The target was a putative HNH homing endonuclease from an unclassified member of the Caudoviricetes.

Target sequence: MKKPKKMPAKTAVVAISIATGERVSYPTIRQCAELGGFEYSSVRNVLHGRQKSHAGFTFEALTPLRQKKPNGNIVKVAELRNKGLSNNEIAEKLGLKPSTIPFYACQATNMGLTDTYRRVQERLAIKNRITWQPPKI

Starting antibody, heavy and light variable domains: VH: QVQLQQSGAELVRPGASVTLSCKASGYTFDDFFLHWVKQTPVHGLEWIGTINLNYGLTAYNQKFKGKAILTAGKSSSTAYMELRSLTSEDSAVYYCTGGQDTPEYWGQGTLVTVSA VL: DVVMTQTPLSLPVSLGDQASISCRSSQSLLELNGNEYLHWYLQKPGQSPNLLIYKVSNRFSGVPDRFSGSGSGTDFTLKISRVEAEDLGVYFCSQDGTLPMTFGGGTKLEIK

This is the structural model for those sequences.
């Protein structure tokens, strides 16, 4: 079976009948509960893995579930790394102490906001149809 | 404002391990980097390592890898340093220090004496 | 590792004298962001280090104006215009722009 198409950047939910395999999409968890006749808290519990099923259905989130916001420096470092900046260039741009940038970058990578410097550079090189080479230093 | 309160003096035997603590209060946890520093008459002040109290990420001085293990209890705002396989060379005063940017705040120090 | 070298190791003074302490780093401390993360601490007898000057020349809160820091690149100086009894102790320079954080060997300011 093919994976469902990616939905818009809102939280979207698919209710899946256990008995029939029928799939019904809703644009929000709230609308899944109200229009689908499900209990809001039970739908959330299934989506978060706290409950296996509800009312004969399972549920899948089509966009990331709402998460706690990361620290502002983590986000800023991630954005600049995604643009291809080195740790020293990030420290320069943000006015931050260079010795702290690796901590923010590591946490940003752990949270999926960015990747290692090397992997980002490789992706940018592919996008621009050039062959990346590591810096001499 | 910011206060770093360290655990009390330790007298330990060679080969044992000891865990020191440093409780931080009065700061924002998102930007506080906590450093451990060793002081001896022979070597002066030596950086052991750094821990970010919010996420538990660490960096170590290569000299102290395997000797020191840094952890943190986020809910208690407390940093811990375990010193392993103690020898007389580990006898020192150990400080925790930190701040938002510069190590502005220092704990009172913990004396560790390793004696047979 | 950035090696921090202080001179002198011991600095005997009379109260009221000017004192000058040198700190030299093995590589430039000037970062791309324009900052130099060079700091000065005083450790009075029986106490933990206390921050005096951060980023070369900025006095920390509550530090008297008789303390001043200067320098750039690899050469830094701490000056005390008129030494008072409470200024006695061991002075350390340090850098934390690059890990490992490193400290100078200290300068003991003491009475002649």
């Amino acid at each position: 079976m093919k994976k469902p198409k990616k939905m818009p950047a809102k939280t979207a939910v698919v209710a899946i009948s256990i008995a029939t395999g029928e799939r019904v999409s809703y644009p929000t968890i709230r609308q899944c509960a109200e229009l689908g006749g499900f209990e809001y808290s039970s739908v959330r519990n299934v989506l978060h893995g706290r409950q296996k099923s509800h009312a004969g259905f399972t549920f899948e989130a089509l966009t990331p579930l709402r998460q706690k916001k990361p620290n502002g420096n983590i986000v800023k470092v991630a954005e600049l790394r995604n643009k291809g900046l080195s740790n020293n260039e990030i420290a320069e741009k943000l006015g931050l102490k260079p010795s702290t940038i690796p901590f923010y970058a590591c946490q940003a990578t752990n949270m999926g906001l960015t990747d290692t410097y090397r992997r980002v550079q490789e992706r940018l090189a592919i996008k621009n149809r050039i062959t990346w080479q590591p810096p001499k230093i | 404002q910011v206060q770093l309160q360290q655990s009390g003096a330790e007298l330990v035997r060679p080969g044992a391990s000891v865990t020191l603590s440093c409780k931080a209060s009065g700061y924002t946890f998102d930007d506080f980097f906590l450093h451990w520093v060793k002081q001896t008459p022979v070597h002066g002040l030596e950086w052991i390592g750094t821990i970010n109290l919010n996420y538990g990420l660490t960096a170590y001085n290569q000299k102290f890898k395997g000797k020191a293990i840094l952890t943190a209890g986020k809910s208690s705002s407390t940093a811990y340093m375990e010193l392993r396989s103690l020898t007389s060379e580990d006898s020192a005063v150990y400080y925790c220090t930190g701040g938002q940017d510069t190590p502005e705040y220092w704990g009172q120090g913990t004396l560790v004496t390793v004696s047979a | 590792d950035v090696v921090m070298t202080q001179t002198p190791l011991s600095l005997p003074v009379s109260l009221g004298d000017q004192a000058s302490i040198s700190c030299r780093s093995s590589q430039s401390l000037l970062e791309l962001n324009g900052n130099e993360y060079l700091h000065w601490y005083l450790q009075k007898p029986g106490q933990s280090p206390n921050l005096l000057i951060y980023k070369v020349s900025n006095r920390f809160s509550g530090v008297p104006d008789r303390f001043s820091g200067s320098g750039s690149g690899t050469d830094f100086t701490l000056k005390i215009s008129r030494v008072e009894a409470e200024d006695l102790g061991v002075y350390f320079c340090s850098q934390d722009g690059t890990l490992p954080m490193t400290f100078g060997g200290g300068t003991k300011l003491e009475i002649k």

Everything said here about structure and binding is presumably a reasonable guess from a structure prediction model; none of it was measured.

The first mutation was heavy-chain N52L, in CDR-H2 (residues are numbered sequentially along each chain). In the starting antibody, N52 sat at the edge of the interface and made only slight contact with target F103. Versus the starting design, the N52L variant was predicted to be the stronger binder, so L52 was carried forward. The new leucine packed against target F103. A greasy side chain probably suits that aromatic neighbor better than a polar asparagine does.

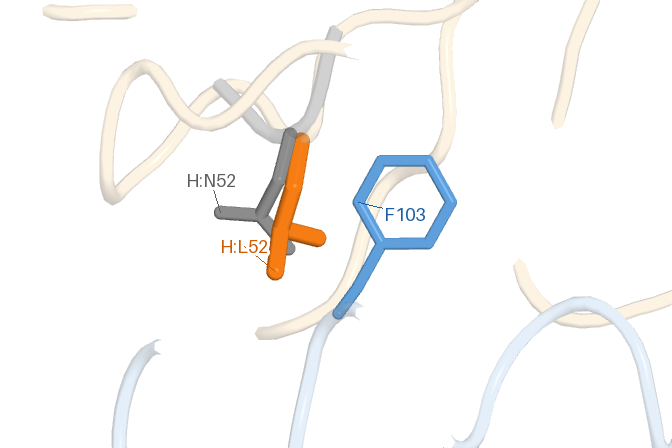
Heavy-chain N52L beside target F103, with the old side chain in gray, the new one in orange and the target in blue. The close-ups each come from a single predicted structure, whose polar contacts are dashed; the text follows the consensus of the predictions, so the two can differ.

Next came light-chain D96Y, in CDR-L3. D96 packed against target K97 and formed a salt bridge with it, while its backbone hydrogen-bonded to target S99. The predicted effect on the binder's hold on the target was a much looser one, and the current lead kept its aspartate. The model gave no reliable placement for this variant, so its new contacts can't be read. Tyrosine carries no negative charge to pair with the target lysine, which may account for much of the loss.

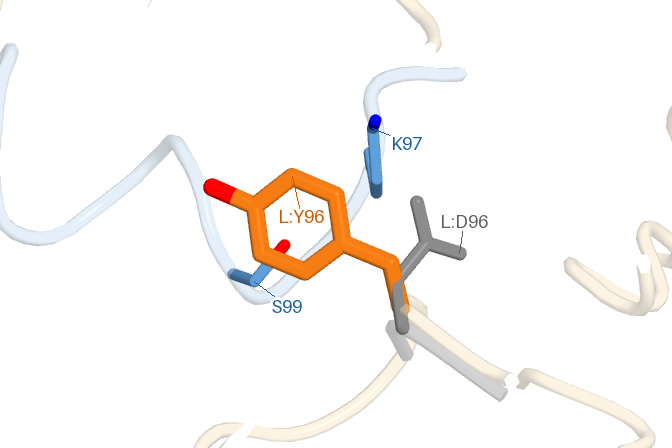
Light-chain D96Y, with target K97 and S99 drawn.

The following design paired two heavy-chain mutations, F33G in CDR-H1 and Y55W in CDR-H2. F33 packed on target T100, F103 and Y104, and Y55 lay against target I74 and Q107. With both in place, the binder was expected to underperform the current lead by a wide margin, and neither was kept. Again the model settled on no trustworthy pose. Glycine removes the whole aromatic side chain at 33, a plausible source of harm, but the pair can't show how much each mutation contributed.

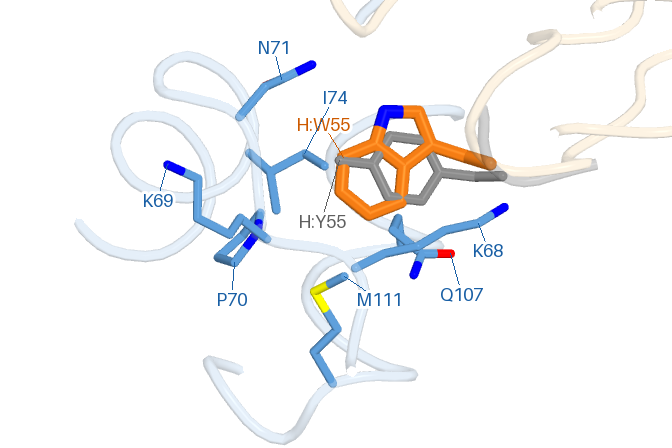
Heavy-chain Y55W laid onto the earlier design's pose, with target K68, K69, P70, N71, I74, Q107 and M111 drawn.

Two light-chain CDR-L1 mutations were then made together, L32Y and Y37V. L32 packed on target N88 and E92, and Y37 on target K97 and P98. Versus the current lead, the L32Y and Y37V variant was probably the weaker binder, and the lead stood. Y32 now leaned on target E92 and K93, V37 touched only target K97, and the pose shifted. Light-chain N33 also lost its hydrogen bond to the backbone of target L96. Valine is smaller than tyrosine and not aromatic, which may explain the lost contact with target P98, though the overall result belongs to the pair.

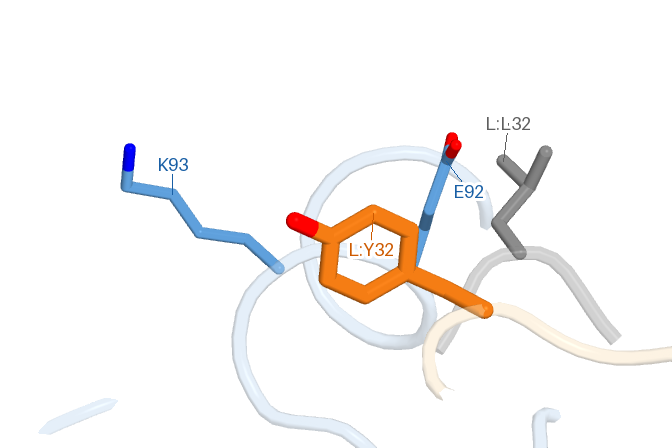
Light-chain L32Y, with target E92 and K93 drawn.

Light-chain G97K put a long, charged side chain into CDR-L3, where G97 had shared a backbone-to-backbone hydrogen bond with target S99. The binder's hold on the target was predicted to become far looser, and G97 stayed in the lead. No dependable pose came with the prediction, so the fate of that hydrogen bond is unknown. The likeliest problem is bulk: glycine has no side chain, and lysine has a long one.

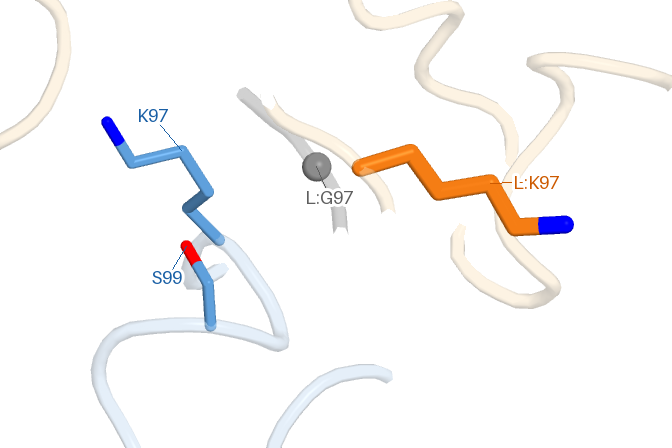
Light-chain G97K laid onto the earlier design's pose, with target K97 and S99 drawn.

Another design combined heavy-chain D31S, in CDR-H1, with light-chain E31Y, in CDR-L1. Heavy-chain D31 hydrogen-bonded to target N73 and Y104 and packed on the latter; light-chain E31 packed on target P98. Assessed together, the two mutations were expected to leave the binder performing about like the current lead, so they were not carried forward. Heavy-chain S31 hydrogen-bonded to target N71 instead, light-chain Y31 still packed on target P98, and light-chain N33 picked up contact with target G95 as the pose shifted. Losses and gains may roughly have balanced, but the separate effects remain unknown.

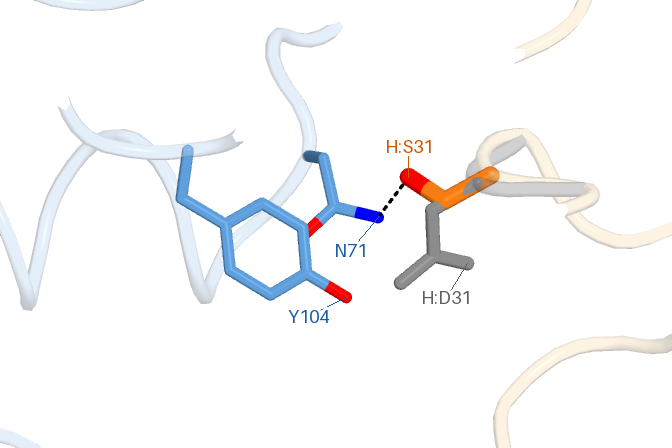
Heavy-chain D31S, with target N71 and Y104 drawn.

Four mutations followed in a single design: heavy-chain D30G and L52A, and light-chain L32F and G97W. Heavy-chain D30 made slight contact with target N71, and L52 packed on target F103. On the light chain, L32 packed on target N88 and E92, and G97 held its backbone hydrogen bond with target S99. Versus the current lead, this variant was probably a far weaker binder, and all four mutations were dropped. With no reliable pose, the contacts can't say which of them did the damage. Tryptophan's size at 97 is one suspect, and the loss of leucine's greasy bulk at 52 is another.

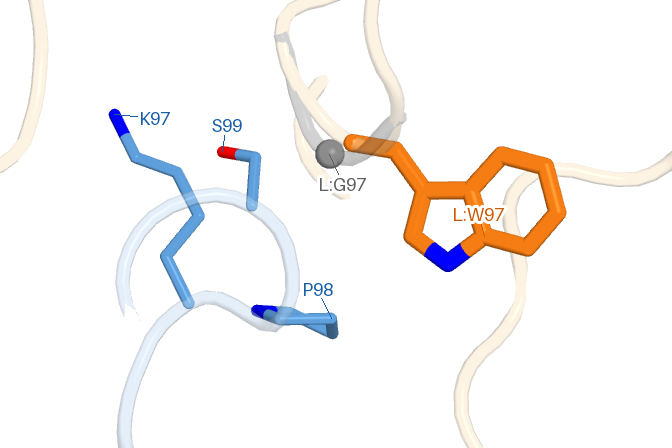
Light-chain G97W laid onto the earlier design's pose, with target K97, P98 and S99 drawn.

In CDR-H3, heavy-chain D101P was tried alone. D101 formed a salt bridge with target K97 and also hydrogen-bonded to it through its backbone. The change was predicted to loosen the binder's hold on the target, and the aspartate was retained. P101 packed on target K97 and T100. The pose shifted, bringing hydrogen bonds from heavy-chain D30 to target N71 and from heavy-chain T102 to target K97. Those gains apparently didn't make up for the lost negative charge opposite the target lysine.

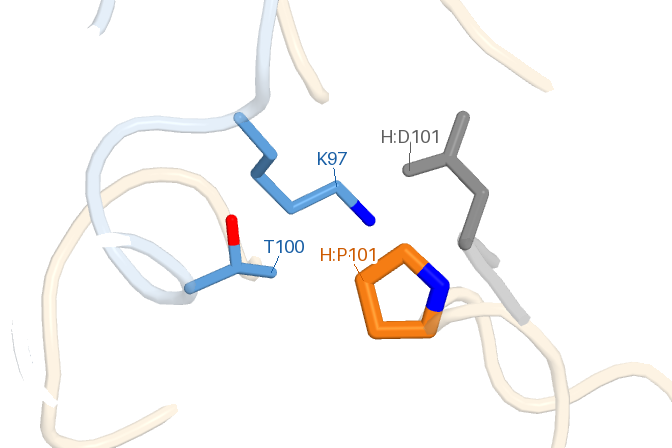
Heavy-chain D101P, with target K97 and T100 drawn.

Light-chain Y37Q returned to a CDR-L1 position already altered once as part of a pair. In the current lead, Y37 packed on target K97 and P98. With glutamine there, the binder was expected to fall far short of the current lead, and the tyrosine remained. The model offered no confident placement. Glutamine is polar and has no ring, so the loss of an aromatic surface next to target P98 is a reasonable explanation.

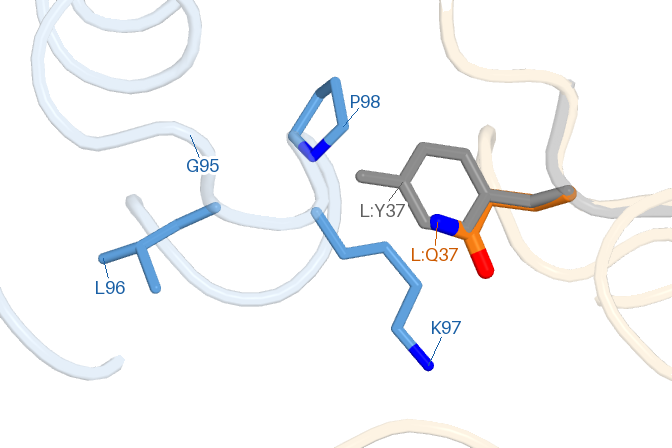
Light-chain Y37Q laid onto the earlier design's pose, with target G95, L96, K97 and P98 drawn.

Light-chain G97N tested a medium-sized polar side chain at the CDR-L3 glycine, again where the backbone bonded with that of target S99. Versus the current lead, the G97N variant was probably the weaker binder, and it was set aside. The backbone hydrogen bond survived, although the pose shifted. The listed contacts therefore don't explain the drop; the added size may be less welcome than glycine's compactness.

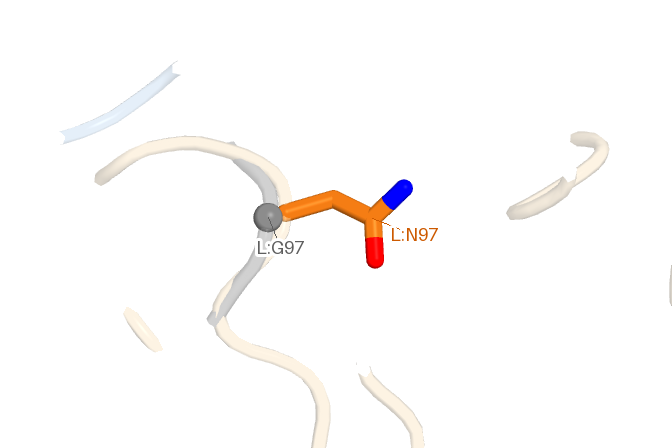
Light-chain G97N, with no target residue close enough to be drawn.

The next pair was heavy-chain N54D, in CDR-H2, and light-chain L32K, in CDR-L1. N54 had no steady contact with the target, while L32 packed on target N88 and E92. Together they were predicted to tighten the binder's hold on the target, and both entered the current lead. K32 packed on target E92, and D54 came just within reach of target K68. In the shifted pose, heavy-chain Y27 packed on target K68, T28 formed a backbone-to-backbone hydrogen bond with target K69, and F29 packed on target K69. Each new side chain faced a target residue of opposite charge, which probably helped, but the pair doesn't separate their shares.

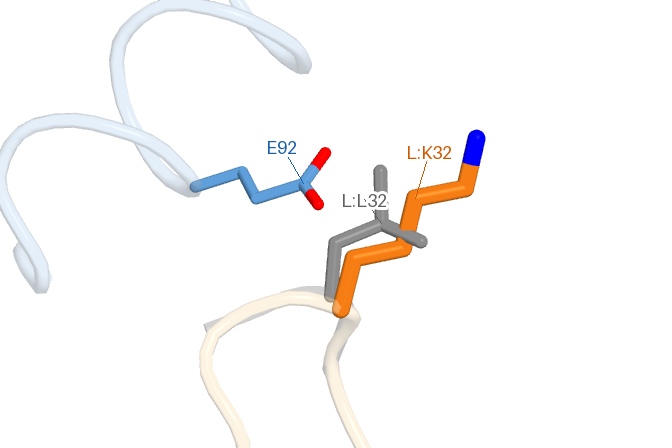
Light-chain L32K, with target E92 drawn.

Heavy-chain D30E was a small change in CDR-H1: the same charge on a slightly longer side chain. In the new lead, D30 packed on target P70 and shared a backbone-to-backbone hydrogen bond with target K69. The variant was expected to underperform the current lead, which kept D30. E30 made only glancing contact with target N71, and the contacts of heavy-chain Y27, T28 and F29 with target K68 and K69 disappeared. Since the charge was unchanged, the extra length is the likelier cause.

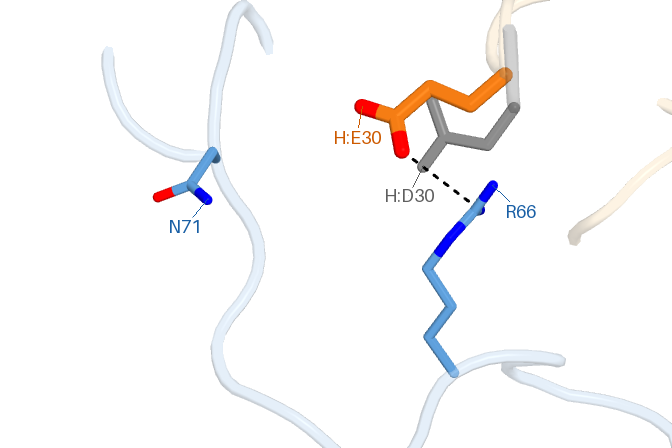
Heavy-chain D30E, with target R66 and N71 drawn.

Four heavy-chain mutations then arrived together: F29V in CDR-H1, Y55F and L57M in CDR-H2, and D101S in CDR-H3. F29 packed on target K69 and N71; Y55 on target I74 and Q107; L57 on target F103, C106 and Q107. D101 held target K97 by a salt bridge and a backbone hydrogen bond. Versus the current lead, this variant was probably much the weaker binder, and none of the four was adopted. F55 kept its neighbors and added target K68, but V29 lost steady contact, M57 let go of target F103, and S101 kept only the backbone hydrogen bond. The pose shifted, and the contacts of heavy-chain Y27, T28 and D30 went too. Losing the charge at 101 probably hurt, though the group hides its share.

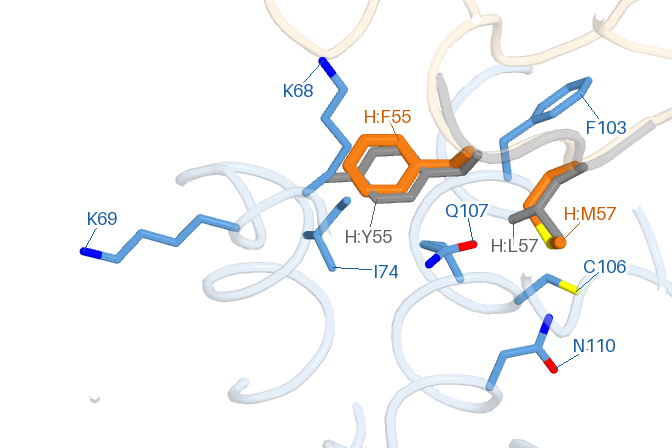
Heavy-chain L57M and Y55F, with target K68, K69, I74, F103, C106, Q107 and N110 drawn.

Heavy-chain Y55V tested that CDR-H2 position by itself, with Y55 still packing on target I74 and Q107 in the lead. The binder's hold on the target was predicted to become far looser, and the tyrosine stayed. V55 reached only target Q107. Heavy-chain D31 gained a hydrogen bond to target N73, but Y27, T28 and F29 lost their contacts with target K68 and K69. Valine is probably too small to replace the broad tyrosine ring here.

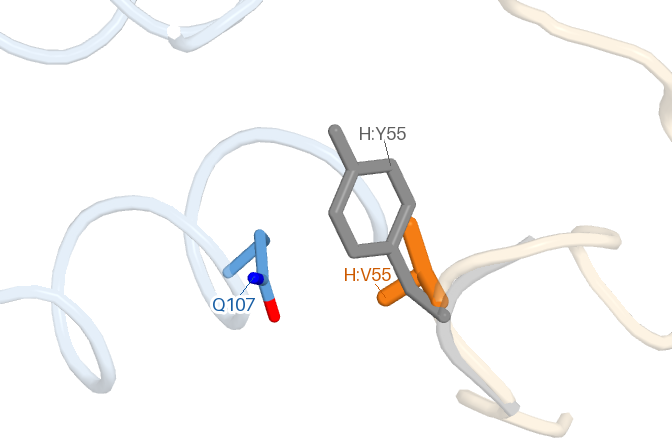
Heavy-chain Y55V, with target Q107 drawn.

Four light-chain mutations were combined next: E31H, N33S and Y37W in CDR-L1, and G97A in CDR-L3. E31 packed on target P98. N33 packed on target E92 and G95 and hydrogen-bonded to the backbone of target L96. Y37 packed on target K97 and P98 and hydrogen-bonded to the backbone of target K97, and G97 kept its backbone bond with target S99. The combined design was expected to outperform the current lead, and it became the new one. H31 still packed on target P98, W37 covered target L96, K97 and P98, and A97 preserved the backbone bond, while S33 made only light contact with target E92 and G95. The larger aromatic surface at 37 may have outweighed the lost hydrogen bonds, but no single mutation can claim the gain.

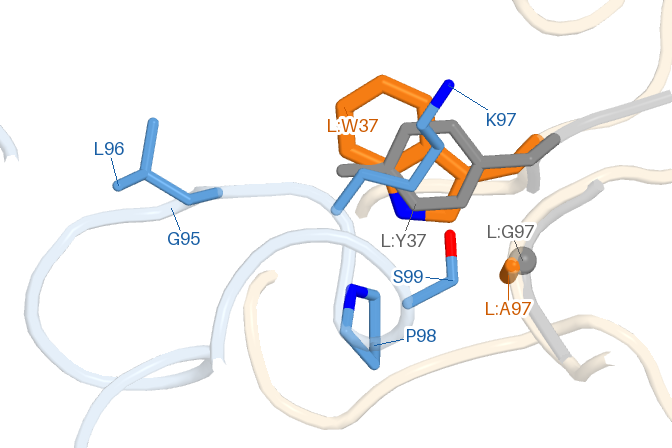
Light-chain Y37W and G97A, with target G95, L96, K97, P98 and S99 drawn.

Another heavy-chain group joined Y27L, T28N and F33I in CDR-H1 with D101G in CDR-H3. Y27 packed on target K68, T28 shared a backbone hydrogen bond with target K69, F33 packed on target T100, F103 and Y104, and D101 held target K97 by charge and backbone. Versus the current lead, this variant was probably a far weaker binder, and the lead was unchanged. L27 and N28 had no steady contact, I33 lost target F103, and G101 kept only its backbone hydrogen bond. As the pose shifted, heavy-chain D54 gained a salt bridge with target K68, L52 swapped target F103 for Q107, and Q100 gained a backbone hydrogen bond to target Y104. Heavy-chain D31 lost its hydrogen bonds to target N71 and Y104. Loss of aromatic surface and negative charge is a fair explanation for the group as a whole.

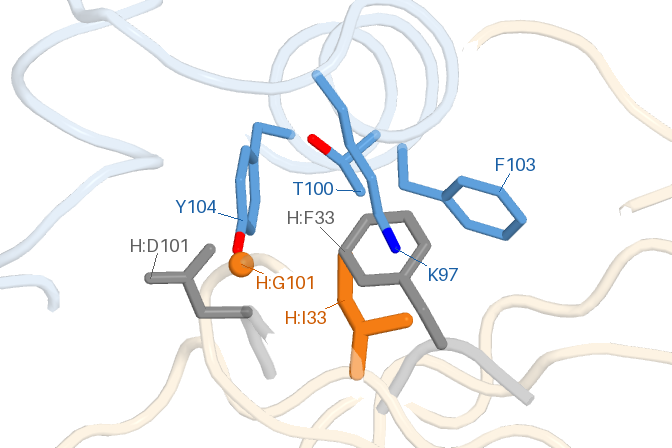
Heavy-chain F33I and D101G, with target K97, T100, F103 and Y104 drawn.

The last design carried two heavy-chain CDR-H2 mutations, T50V and D54R. T50 packed on target F103, and D54 sat at the margin near target K68. Together they were predicted to loosen the binder's hold on the target, so neither was kept. V50 still packed on target F103, while R54 brushed target K68 and K69 in a shifted pose. Placing a positive charge beside two lysines is the likelier fault, though the pair leaves this unproven.

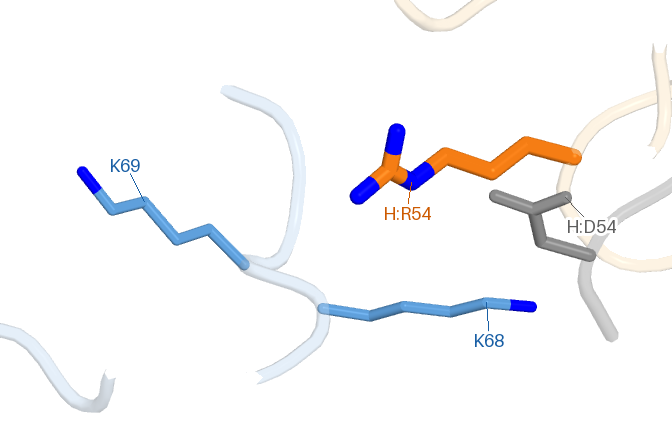
Heavy-chain D54R, with target K68 and K69 drawn.

The overall best was therefore the design that took in light-chain E31H, N33S, Y37W and G97A, on top of heavy-chain N52L and N54D and light-chain L32K. It was predicted to bind far better than the starting antibody.

Final design, heavy and light variable domains: VH: QVQLQQSGAELVRPGASVTLSCKASGYTFDDFFLHWVKQTPVHGLEWIGTILLDYGLTAYNQKFKGKAILTAGKSSSTAYMELRSLTSEDSAVYYCTGGQDTPEYWGQGTLVTVSA VL: DVVMTQTPLSLPVSLGDQASISCRSSQSLLHKSGNEWLHWYLQKPGQSPNLLIYKVSNRFSGVPDRFSGSGSGTDFTLKISRVEAEDLGVYFCSQDATLPMTFGGGTKLEIK

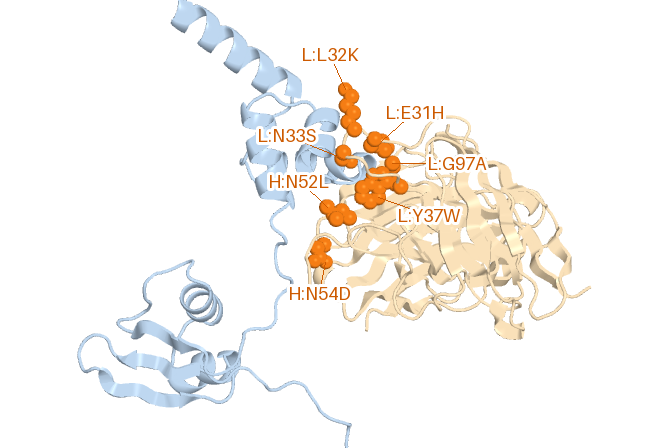
The whole final complex, with the target in pale blue, the binder in pale orange and the side chains that differ from the start as orange spheres.

For this target, the predictions favor a greasy and aromatic heavy-chain center flanked by well-placed charges. Around target F103, leucine at heavy-chain 52 was favored over asparagine. F33 and L57 are worth keeping too, although their replacements were tested only in groups. Heavy-chain Y55 looks important: valine alone was predicted to be far worse, and neither tryptophan nor phenylalanine appeared in a design that improved. Target K97 seems to want negative charge from both chains, so heavy-chain D101 and light-chain D96 are best left alone. Near target K68 and K69, heavy-chain D30 should keep its short side chain, and aspartate at 54 looks a safer choice than arginine, though both were judged only in pairs.

On the light chain, position 37 favors a large aromatic next to target P98, with tryptophan promising but not isolated. Position 97 needs to stay small: lysine and asparagine each lowered the prediction, whereas alanine was part of a gain. Lysine at 32 suits target E92 on charge grounds, again on the evidence of a pair. Position 31 on either chain appears more forgiving. The changes to avoid are bulk at light-chain 97, lost aromatics at heavy-chain 55 or light-chain 37, and lost negative charge opposite target K97.